Biochemist: Our starting design is an antibody Fv against an actinomycete dihydrolipoamide acyltransferase, possibly just one domain of it.

The target: MGTSDPPIDVRIPHSGLVEEAVVLEWLVDDGQVVEAGVRLVVIELEKINLEIESPASGRIVILVPASDTEVVVGTTIAQIYA

The Fv: VH: DVQLQESGPSLVKPSQTLSLTCSVTGDSVSLSAWSWIRKFPGNRLEYMGYVLSSGRTGYNPSLKSRISITRDTSKNQYYLDLNSVTTEDTATYYCANYLLSYWGQGTLVTVSA VL: DIVLTQSPATLSVTPGNSVSLSCRASQSVSTRLHWYQQKSHESPRLLIKAAKTAHSGIPSRFSGSGSGTDFTLSINSVETEDFGMYFCQQSYGNLRTFGGGTKLEIK

This is the structural model for those sequences.
Amino acid sequence: MGTSDPPIDVRIPHSGLVEEAVVLEWLVDDGQVVEAGVRLVVIELEKINLEIESPASGRIVILVPASDTEVVVGTTIAQIYA
Amino acid sequence: DVQLQESGPSLVKPSQTLSLTCSVTGDSVSLSAWSWIRKFPGNRLEYMGYVLSSGRTGYNPSLKSRISITRDTSKNQYYLDLNSVTTEDTATYYCANYLLSYWGQGTLVTVSA
Amino acid sequence: DIVLTQSPATLSVTPGNSVSLSCRASQSVSTRLHWYQQKSHESPRLLIKAAKTAHSGIPSRFSGSGSGTDFTLSINSVETEDFGMYFCQQSYGNLRTFGGGTKLEIK
């Protein structure tokens, strides 16, 4: 049974001992067409703000909105559809 | 490190269009999102609007009929146009990244006959 | 629009003493409240982001606290270079807004 290619996940990166992160602010709209390398989102990992760049070109679907809620490291927060 | 610098006229007459340029070094205008902010006499700051990496803009509703933010990615610059200015538009204008963690030095624009 | 009210408007302090600056929001902004310093003839400088997280390179005497509607910037042992304007800014709403500022001046 054939399906379309799976999307590319945008995940909160692992960082040593840190288990949780906060999605601080999206720099793009949900559904925006992005190019690889575009800055997508700012996350907080234990007092350090990190910007996550798009791993691929395509349309982004945002799964985890910005909020105060801690999110487990490794969680998929968006997907890029070619 | 990201650096931003505003340029443009320091004096604009009422009813004209105020046009400013932000030149960006240390980052690519096409890969991020950018802002314009102004500070009025009396230390009141106002967020004016933004442009996203897609080119889509969002504007302060109080300015929406008069404001335009555009980019020239080949020059690594983005721009502010504010139409139909009055003396109430006299302010120091700042460009900044979307997160407001990098700011230009600011440029004072006076609107006067 | 979310209105941010800063108090006091002016705060006079002798260097070496500690101070607290207040910012109150007209509705909850969660932790999406940021603090800026602006000295005479300079652009704003980000001090504290997301209520409590110091920006890179900010001296440890600056700290932030609060969530929801009530926020505080604390400066432990004020130094002469700290005098100037302090603004809070929220990024929770659709339109970012700034407080009216607190002027920190030498007593």
């Amino acid at each position: 049974m054939g399906t379309s290619d799976p999307p590319i996940d945008v995940r909160i990166p692992h960082s040593g001992l840190v288990e949780e992160a906060v999605v601080l602010e999206w720099l793009v709209d949900d559904g925006q067409v992005v190019e690889a390398g575009v800055r997508l989102v700012v996350i907080e990992l234990e007092k350090i703000n990190l910007e996550i760049e798009s791993p691929a070109s395509g349309r982004i679907v945002i799964l985890v909105p910005a909020s105060d809620t801690e999110v487990v490291v490794g969680t998929t927060i968006a997907q890029i559809y070619a | 490190d990201v650096q931003l610098q505003e340029s443009g006229p320091s004096l604009v007459k009422p009813s004209q269009t105020l046009s400013l340029t932000c030149s960006v070094t240390g980052d690519s205008v096409s890969l991020s999102a950018w802002s314009w902010i102004r500070k009025f006499p009396g230390n009141r700051l106002e967020y004016m609007g933004y442009v996203l990496s897609s080119g889509r803009t969002g504007y302060n509703p109080s300015l929406k009929s008069r404001i335009s933010i555009t980019r020239d990615t080949s020059k690594n610059q983005y721009y502010l146009d504010l139409n139909s200015v009055t003396t109430e538009d006299t302010a120091t204008y700042y460009c900044a990244n979307y997160l407001l963690s990098y700011w230009g030095q600011g440029t004072l624009v006076t609107v006067s006959a | 629009d979310i209105v941010l009210t800063q108090s006091p408007a002016t705060l006079s302090v002798t260097p070496g003493n500690s101070v607290s600056l207040s910012c109150r929001a007209s509705q909850s902004v969660s932790t999406r409240l940021h603090w800026y310093q602006q000295k005479s003839h300079e652009s704003p400088r980000l001090l504290i982001k997301a209520a409590k997280t110091a920006h890179s390179g900010i001296p440890s005497r600056f700290s932030g606290s609060g969530s929801g509607t009530d926020f505080t910037l604390s400066i432990n042992s004020v130094e002469t270079e700290d005098f100037g304007m302090y603004f809070c800014q929220q990024s929770y709403g659709n339109l970012r807004t700034f407080g009216g500022g607190t002027k920190l001046e030498i007593k």

Numbering is sequential along each chain. How does it sit?

Structural biologist: All structures and binding outcomes here are computer predictions, not measurements. VH Asp27 and VH Arg56 form salt bridges with target loop residues Arg39 and Asp29, while VH Tyr98 and Leu99 cover target Leu27. VL Arg96 pairs with Glu25 on a target strand, and CDR-L1 lies against the target's Ser67 and Asp68.

Biochemist: Could VL S30K weaken the interaction?

Structural biologist: Yes, it likely weakens it greatly. This CDR-L1 serine hydrogen-bonds to target Asp68; with lysine, no reliable pose emerges. The charge looks suitable, so perhaps the side chain is too long.

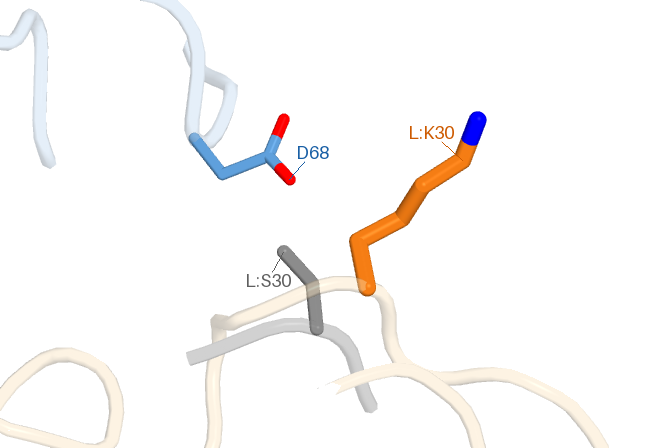
VL S30K beside target Asp68, with the old side chain gray, the new one orange and target residues blue. Dashes in these pictures mark polar contacts in a single prediction; the text follows the consensus of the predictions, so the two can differ.

Biochemist: How does VH S32L + VL R96I alter recognition?

Structural biologist: Predicted recognition worsens sharply, leaving no dependable pose. VH Ser32 in CDR-H1 only grazes target Arg39, but isoleucine cannot replace the CDR-L3 arginine's salt bridge to Glu25. That loss is a plausible cause, though not isolated.

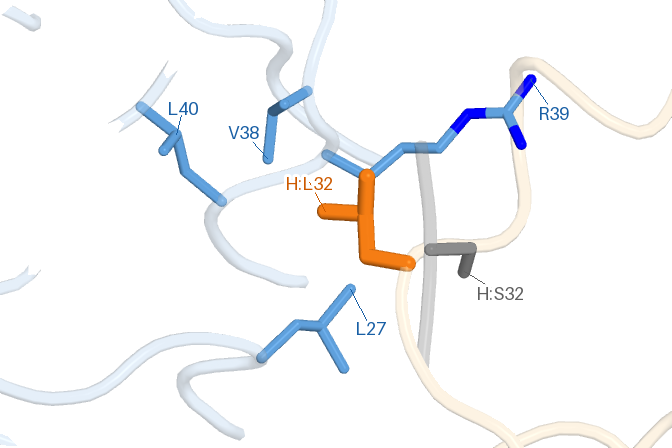
VH S32L overlaid on the earlier pose, near target Leu27, Val38, Arg39 and Leu40.

Biochemist: Does VH S30P do anything to binding?

Structural biologist: Yes, predicted binding falls steeply, and the placement becomes uncertain. The serine's faint contact with target Val38 explains little. Proline may distort CDR-H1, where neighbouring VH Leu31 hydrogen-bonds to target Arg39, backbone to backbone.

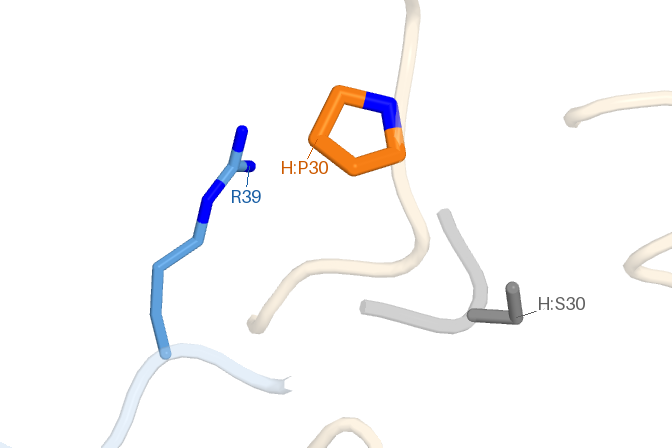
VH S30P overlaid on the earlier pose, near target Arg39.

Biochemist: Does the VH L52N candidate bind more tightly than the baseline?

Structural biologist: Yes, it is predicted to, and it becomes the baseline. The CDR-H2 leucine merely brushes target Leu27, Val28, Asp29 and Gln32. Asparagine hydrogen-bonds to the last two, so its amide seems to suit this polar edge.

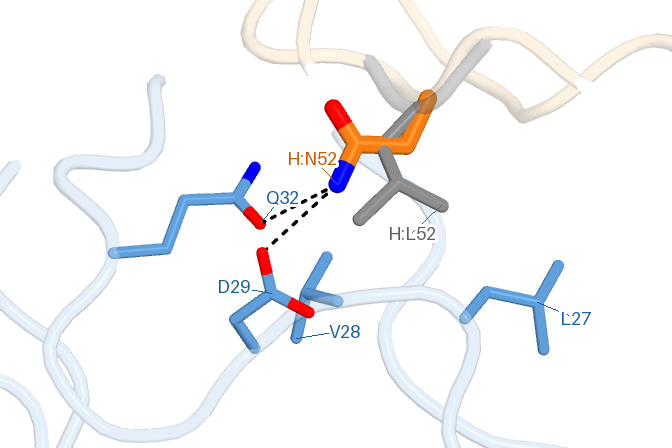
VH L52N with target Leu27, Val28, Asp29 and Gln32.

Biochemist: Could VH N52L + VH S101K weaken the interaction?

Structural biologist: Yes, it should be far weaker, with no convincing pose. Leucine gives up those hydrogen bonds, and lysine replaces a CDR-H3 serine with no lasting target contact. The starting design holds its pose with leucine, which casts suspicion on the lysine.

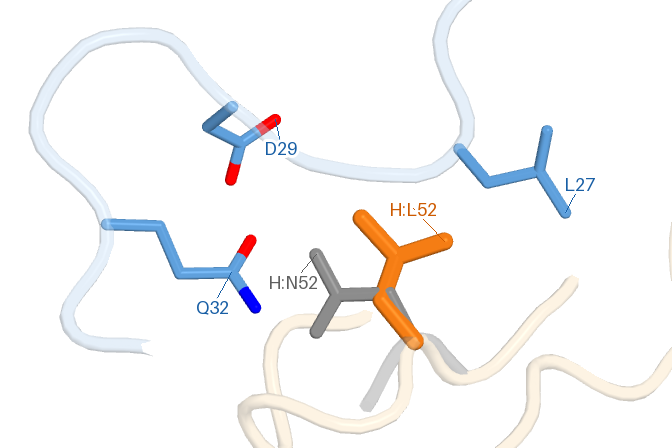
VH N52L overlaid on the earlier pose, near target Leu27, Asp29 and Gln32.

Biochemist: How does VL A50Y alter recognition?

Structural biologist: Predicted recognition improves greatly, giving a new baseline. The CDR-L2 alanine makes no steady contact, whereas tyrosine lies against target strand residues Leu24, Glu25, Val42 and Asn49 and hydrogen-bonds to Glu25. Its ring apparently fills vacant space while its hydroxyl suits the acid. Nearby, VL Lys52 gains a salt bridge to target Glu44 as VL Thr53 trades its hydrogen bond there for contact with Asn49, and VH Leu99 reaches target Glu51.

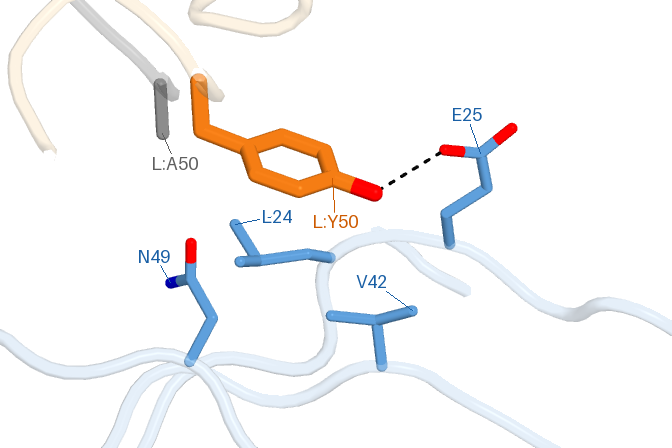
VL A50Y with target Leu24, Glu25, Val42 and Asn49.

Biochemist: Does VH L99I + VL N94K do anything to binding?

Structural biologist: Yes, it weakens it in the model. The CDR-H3 leucine nestles against target Leu27, Val42 and Glu51; isoleucine only skims Glu25, Leu27 and Glu51. VH Asn52 also loses its bond to target Asp29. Neither residue at VL 94, in CDR-L3, makes steady contact, so I suspect isoleucine's earlier branching fits poorly.

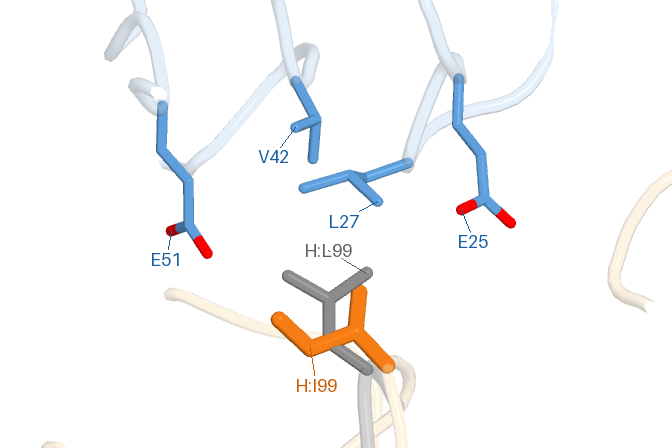
VH L99I with target Glu25, Leu27, Val42 and Glu51.

Biochemist: Does the VL Y50R candidate bind more tightly than the baseline?

Structural biologist: No, binding is expected to be much weaker, without a trustworthy pose. Despite the nearby target glutamates, a flexible, charged chain probably substitutes badly for a ring over Leu24 and Val42. Even alanine allows a pose, so arginine may actively interfere.

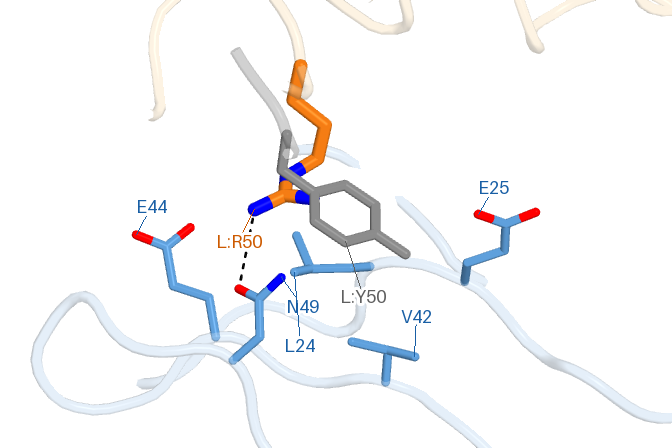
VL Y50R with target Leu24, Glu25, Val42, Glu44 and Asn49.

Biochemist: Could VH S54E + VL K49H weaken the interaction?

Structural biologist: Yes, likely by a lot; the model cannot place it reliably. The CDR-H2 serine rests on target Gln32, and the framework lysine on target Asn49. Both mutations make the binder less positive against an acidic surface, but their effects cannot be separated.

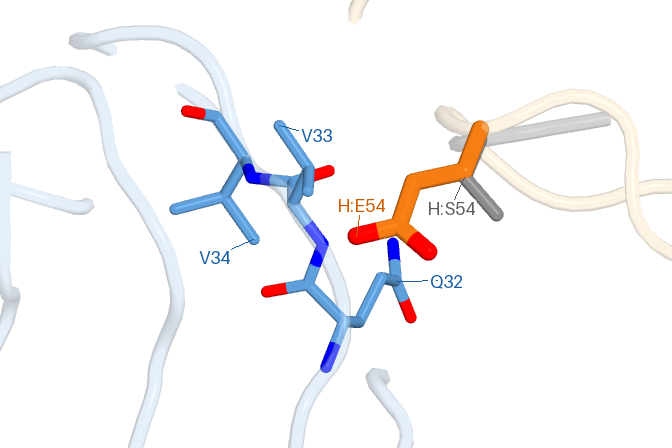
VH S54E overlaid on the earlier pose, near target Gln32, Val33 and Val34.

Biochemist: How does VH D27Y + VH S53W alter recognition?

Structural biologist: Predicted recognition worsens severely, with no settled pose. Tyrosine removes the CDR-H1 charge that pairs with target Arg39. Tryptophan puts bulk where a small CDR-H2 serine hydrogen-bonds to target Gln32 and touches Val38. Either could be responsible.

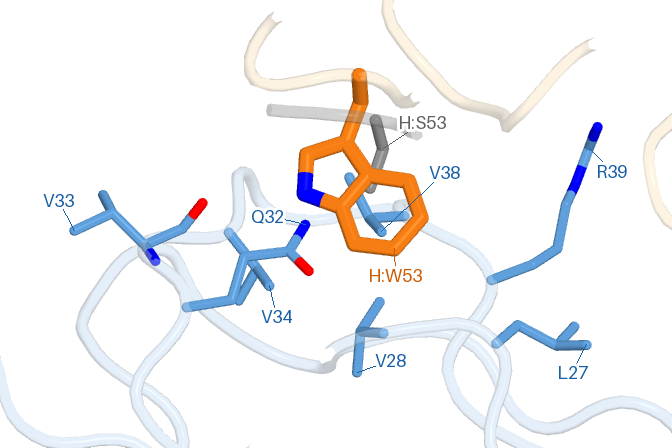
VH S53W overlaid on the earlier pose, with target residues including Gln32, Val38 and Arg39.

Biochemist: Does VH S30K + VL R96W do anything to binding?

Structural biologist: Yes, predicted binding drops heavily, and no clear pose remains. VH Ser30 lightly touches target Glu35 and Val38, while VL Arg96 pairs with Glu25. Once again a candidate lacking that salt bridge fares badly, though again alongside another mutation.

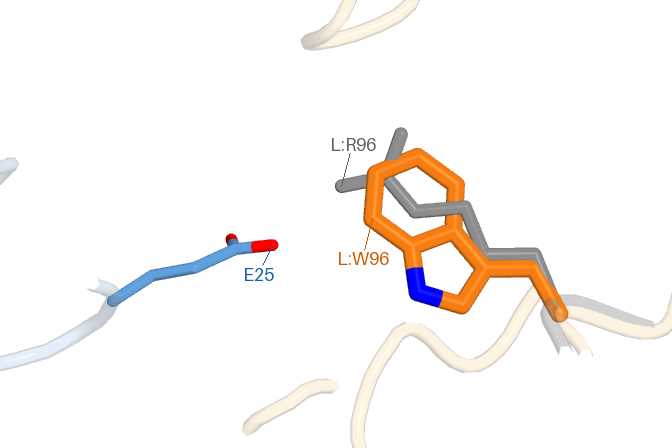
VL R96W overlaid on the earlier pose, near target Glu25.

Biochemist: Does the VH S101E candidate bind more tightly than the baseline?

Structural biologist: No, predicted binding is essentially unchanged, so the baseline stays. Where serine has no steady partner, glutamate approaches the like-charged target Glu51. VH Leu99 loses contact with Glu51, and VH Asn52 its bond to Asp29. The contacts don't explain why this costs so little.

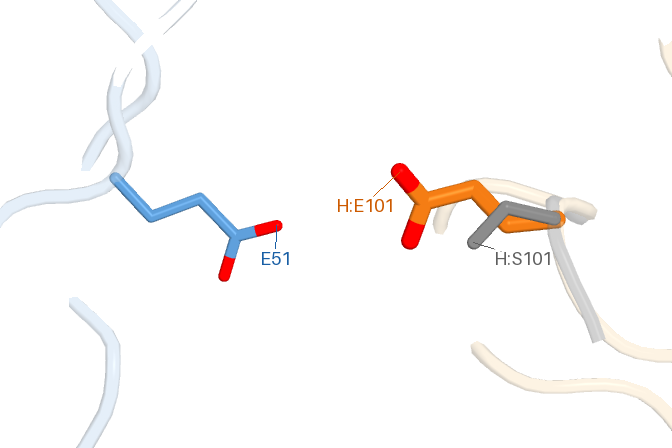
VH S101E with target Glu51.

Biochemist: Could VH N52L + VH L100G weaken the interaction?

Structural biologist: Unlikely; it should strengthen it, and this becomes the baseline. Leucine at VH 52 exchanges the hydrogen bonds to target Asp29 and Gln32 for glancing contacts, and neither leucine nor glycine at VH 100 steadily touches the target. However, VH Ser30 gains a hydrogen bond to target Glu35, VH Leu31 leans on Glu35, and VH Arg56 lies against Asp29. Glycine may let CDR-H3 relax and the loops resettle, but no candidate tests it alone.

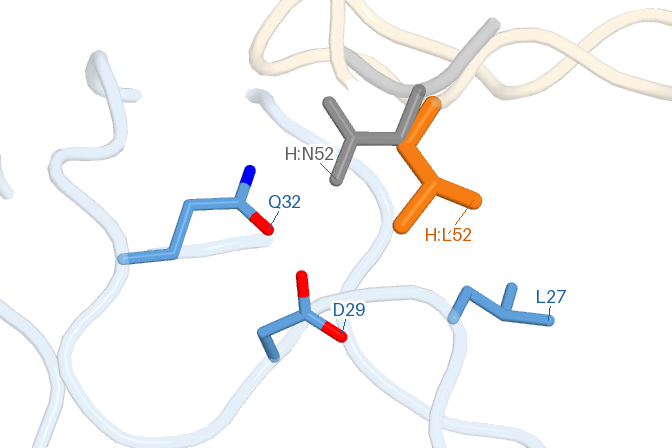
VH N52L with target Leu27, Asp29 and Gln32.

Biochemist: How does VH D27G alter recognition?

Structural biologist: Predicted recognition deteriorates badly, leaving no credible pose. Glycine removes the salt bridge to target Arg39 and may loosen CDR-H1. As a lone mutation, it shows that the prediction depends on this aspartate.

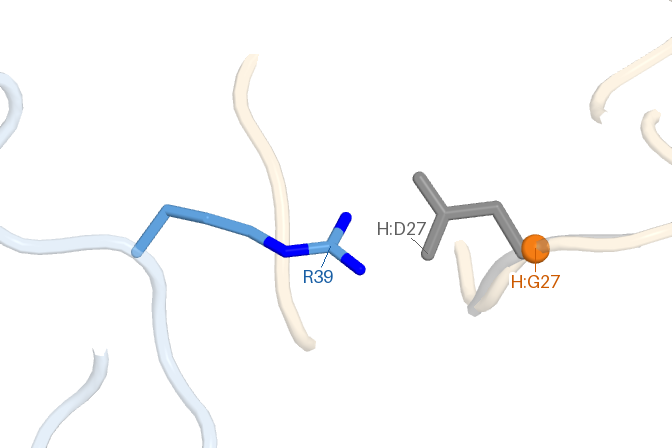
VH D27G overlaid on the earlier pose, near target Arg39.

Biochemist: Does VH D27N + VL Y50W do anything to binding?

Structural biologist: Yes, it is predicted to weaken it greatly, with the pose unresolved. Asparagine keeps aspartate's shape but lacks the charge for target Arg39. Tryptophan is bulkier than tyrosine and has no hydroxyl for target Glu25. Neither can be blamed alone.

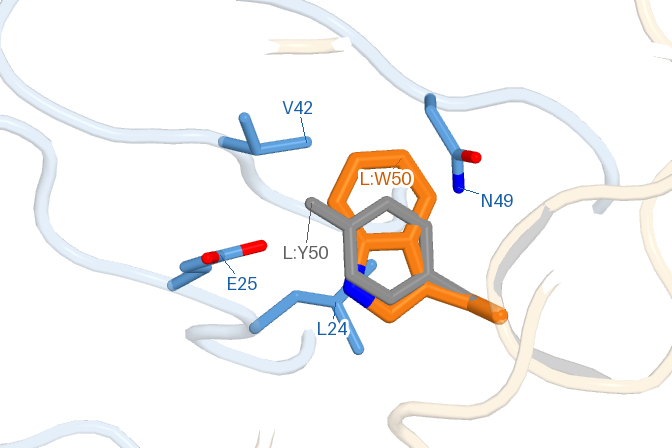
VL Y50W overlaid on the earlier pose, near target Leu24, Glu25, Val42 and Asn49.

Biochemist: Which design is best overall?

Structural biologist: The one carrying VH L100G + VL A50Y, with VH 52 back at leucine. It has a confidently modelled interface and is predicted to bind far better than the start.

Its sequences: VH: DVQLQESGPSLVKPSQTLSLTCSVTGDSVSLSAWSWIRKFPGNRLEYMGYVLSSGRTGYNPSLKSRISITRDTSKNQYYLDLNSVTTEDTATYYCANYLGSYWGQGTLVTVSA VL: DIVLTQSPATLSVTPGNSVSLSCRASQSVSTRLHWYQQKSHESPRLLIKYAKTAHSGIPSRFSGSGSGTDFTLSINSVETEDFGMYFCQQSYGNLRTFGGGTKLEIK

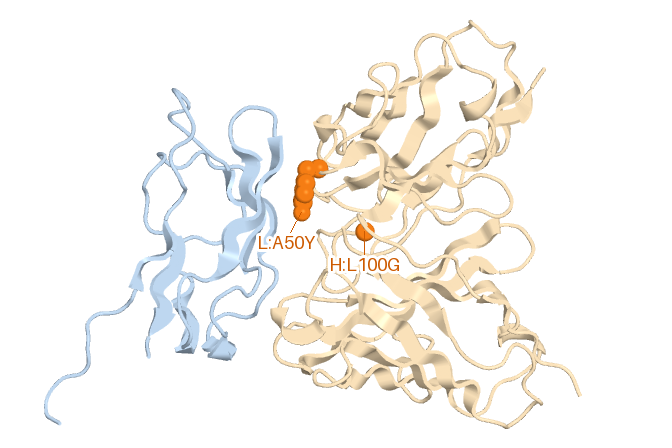
The final complex, target pale blue and binder pale orange, with side chains that differ from the start as orange spheres.

Biochemist: What does this target want from a binder?

Structural biologist: The predictions favor tyrosine at VL 50, covering target Leu24 and Val42 and bonding to Glu25, with leucine at VH 99 on target Leu27 and Val42. Around these they favor matched charges: VH Asp27 for target Arg39 and, on less direct evidence, VL Arg96 for Glu25 and VH Arg56 for Asp29. Small hydroxyl side chains at VL 30 and VH 53 suit target Asp68 and Gln32. VH 52 accepts asparagine or leucine depending on context, with leucine favored alongside glycine at VH 100.

They argue against removing the salt bridges to Arg39 and Glu25, putting proline at VH 30, or adding positive charge simply because the target is acidic: lysine at VL 30 and arginine at VL 50 each fare much worse.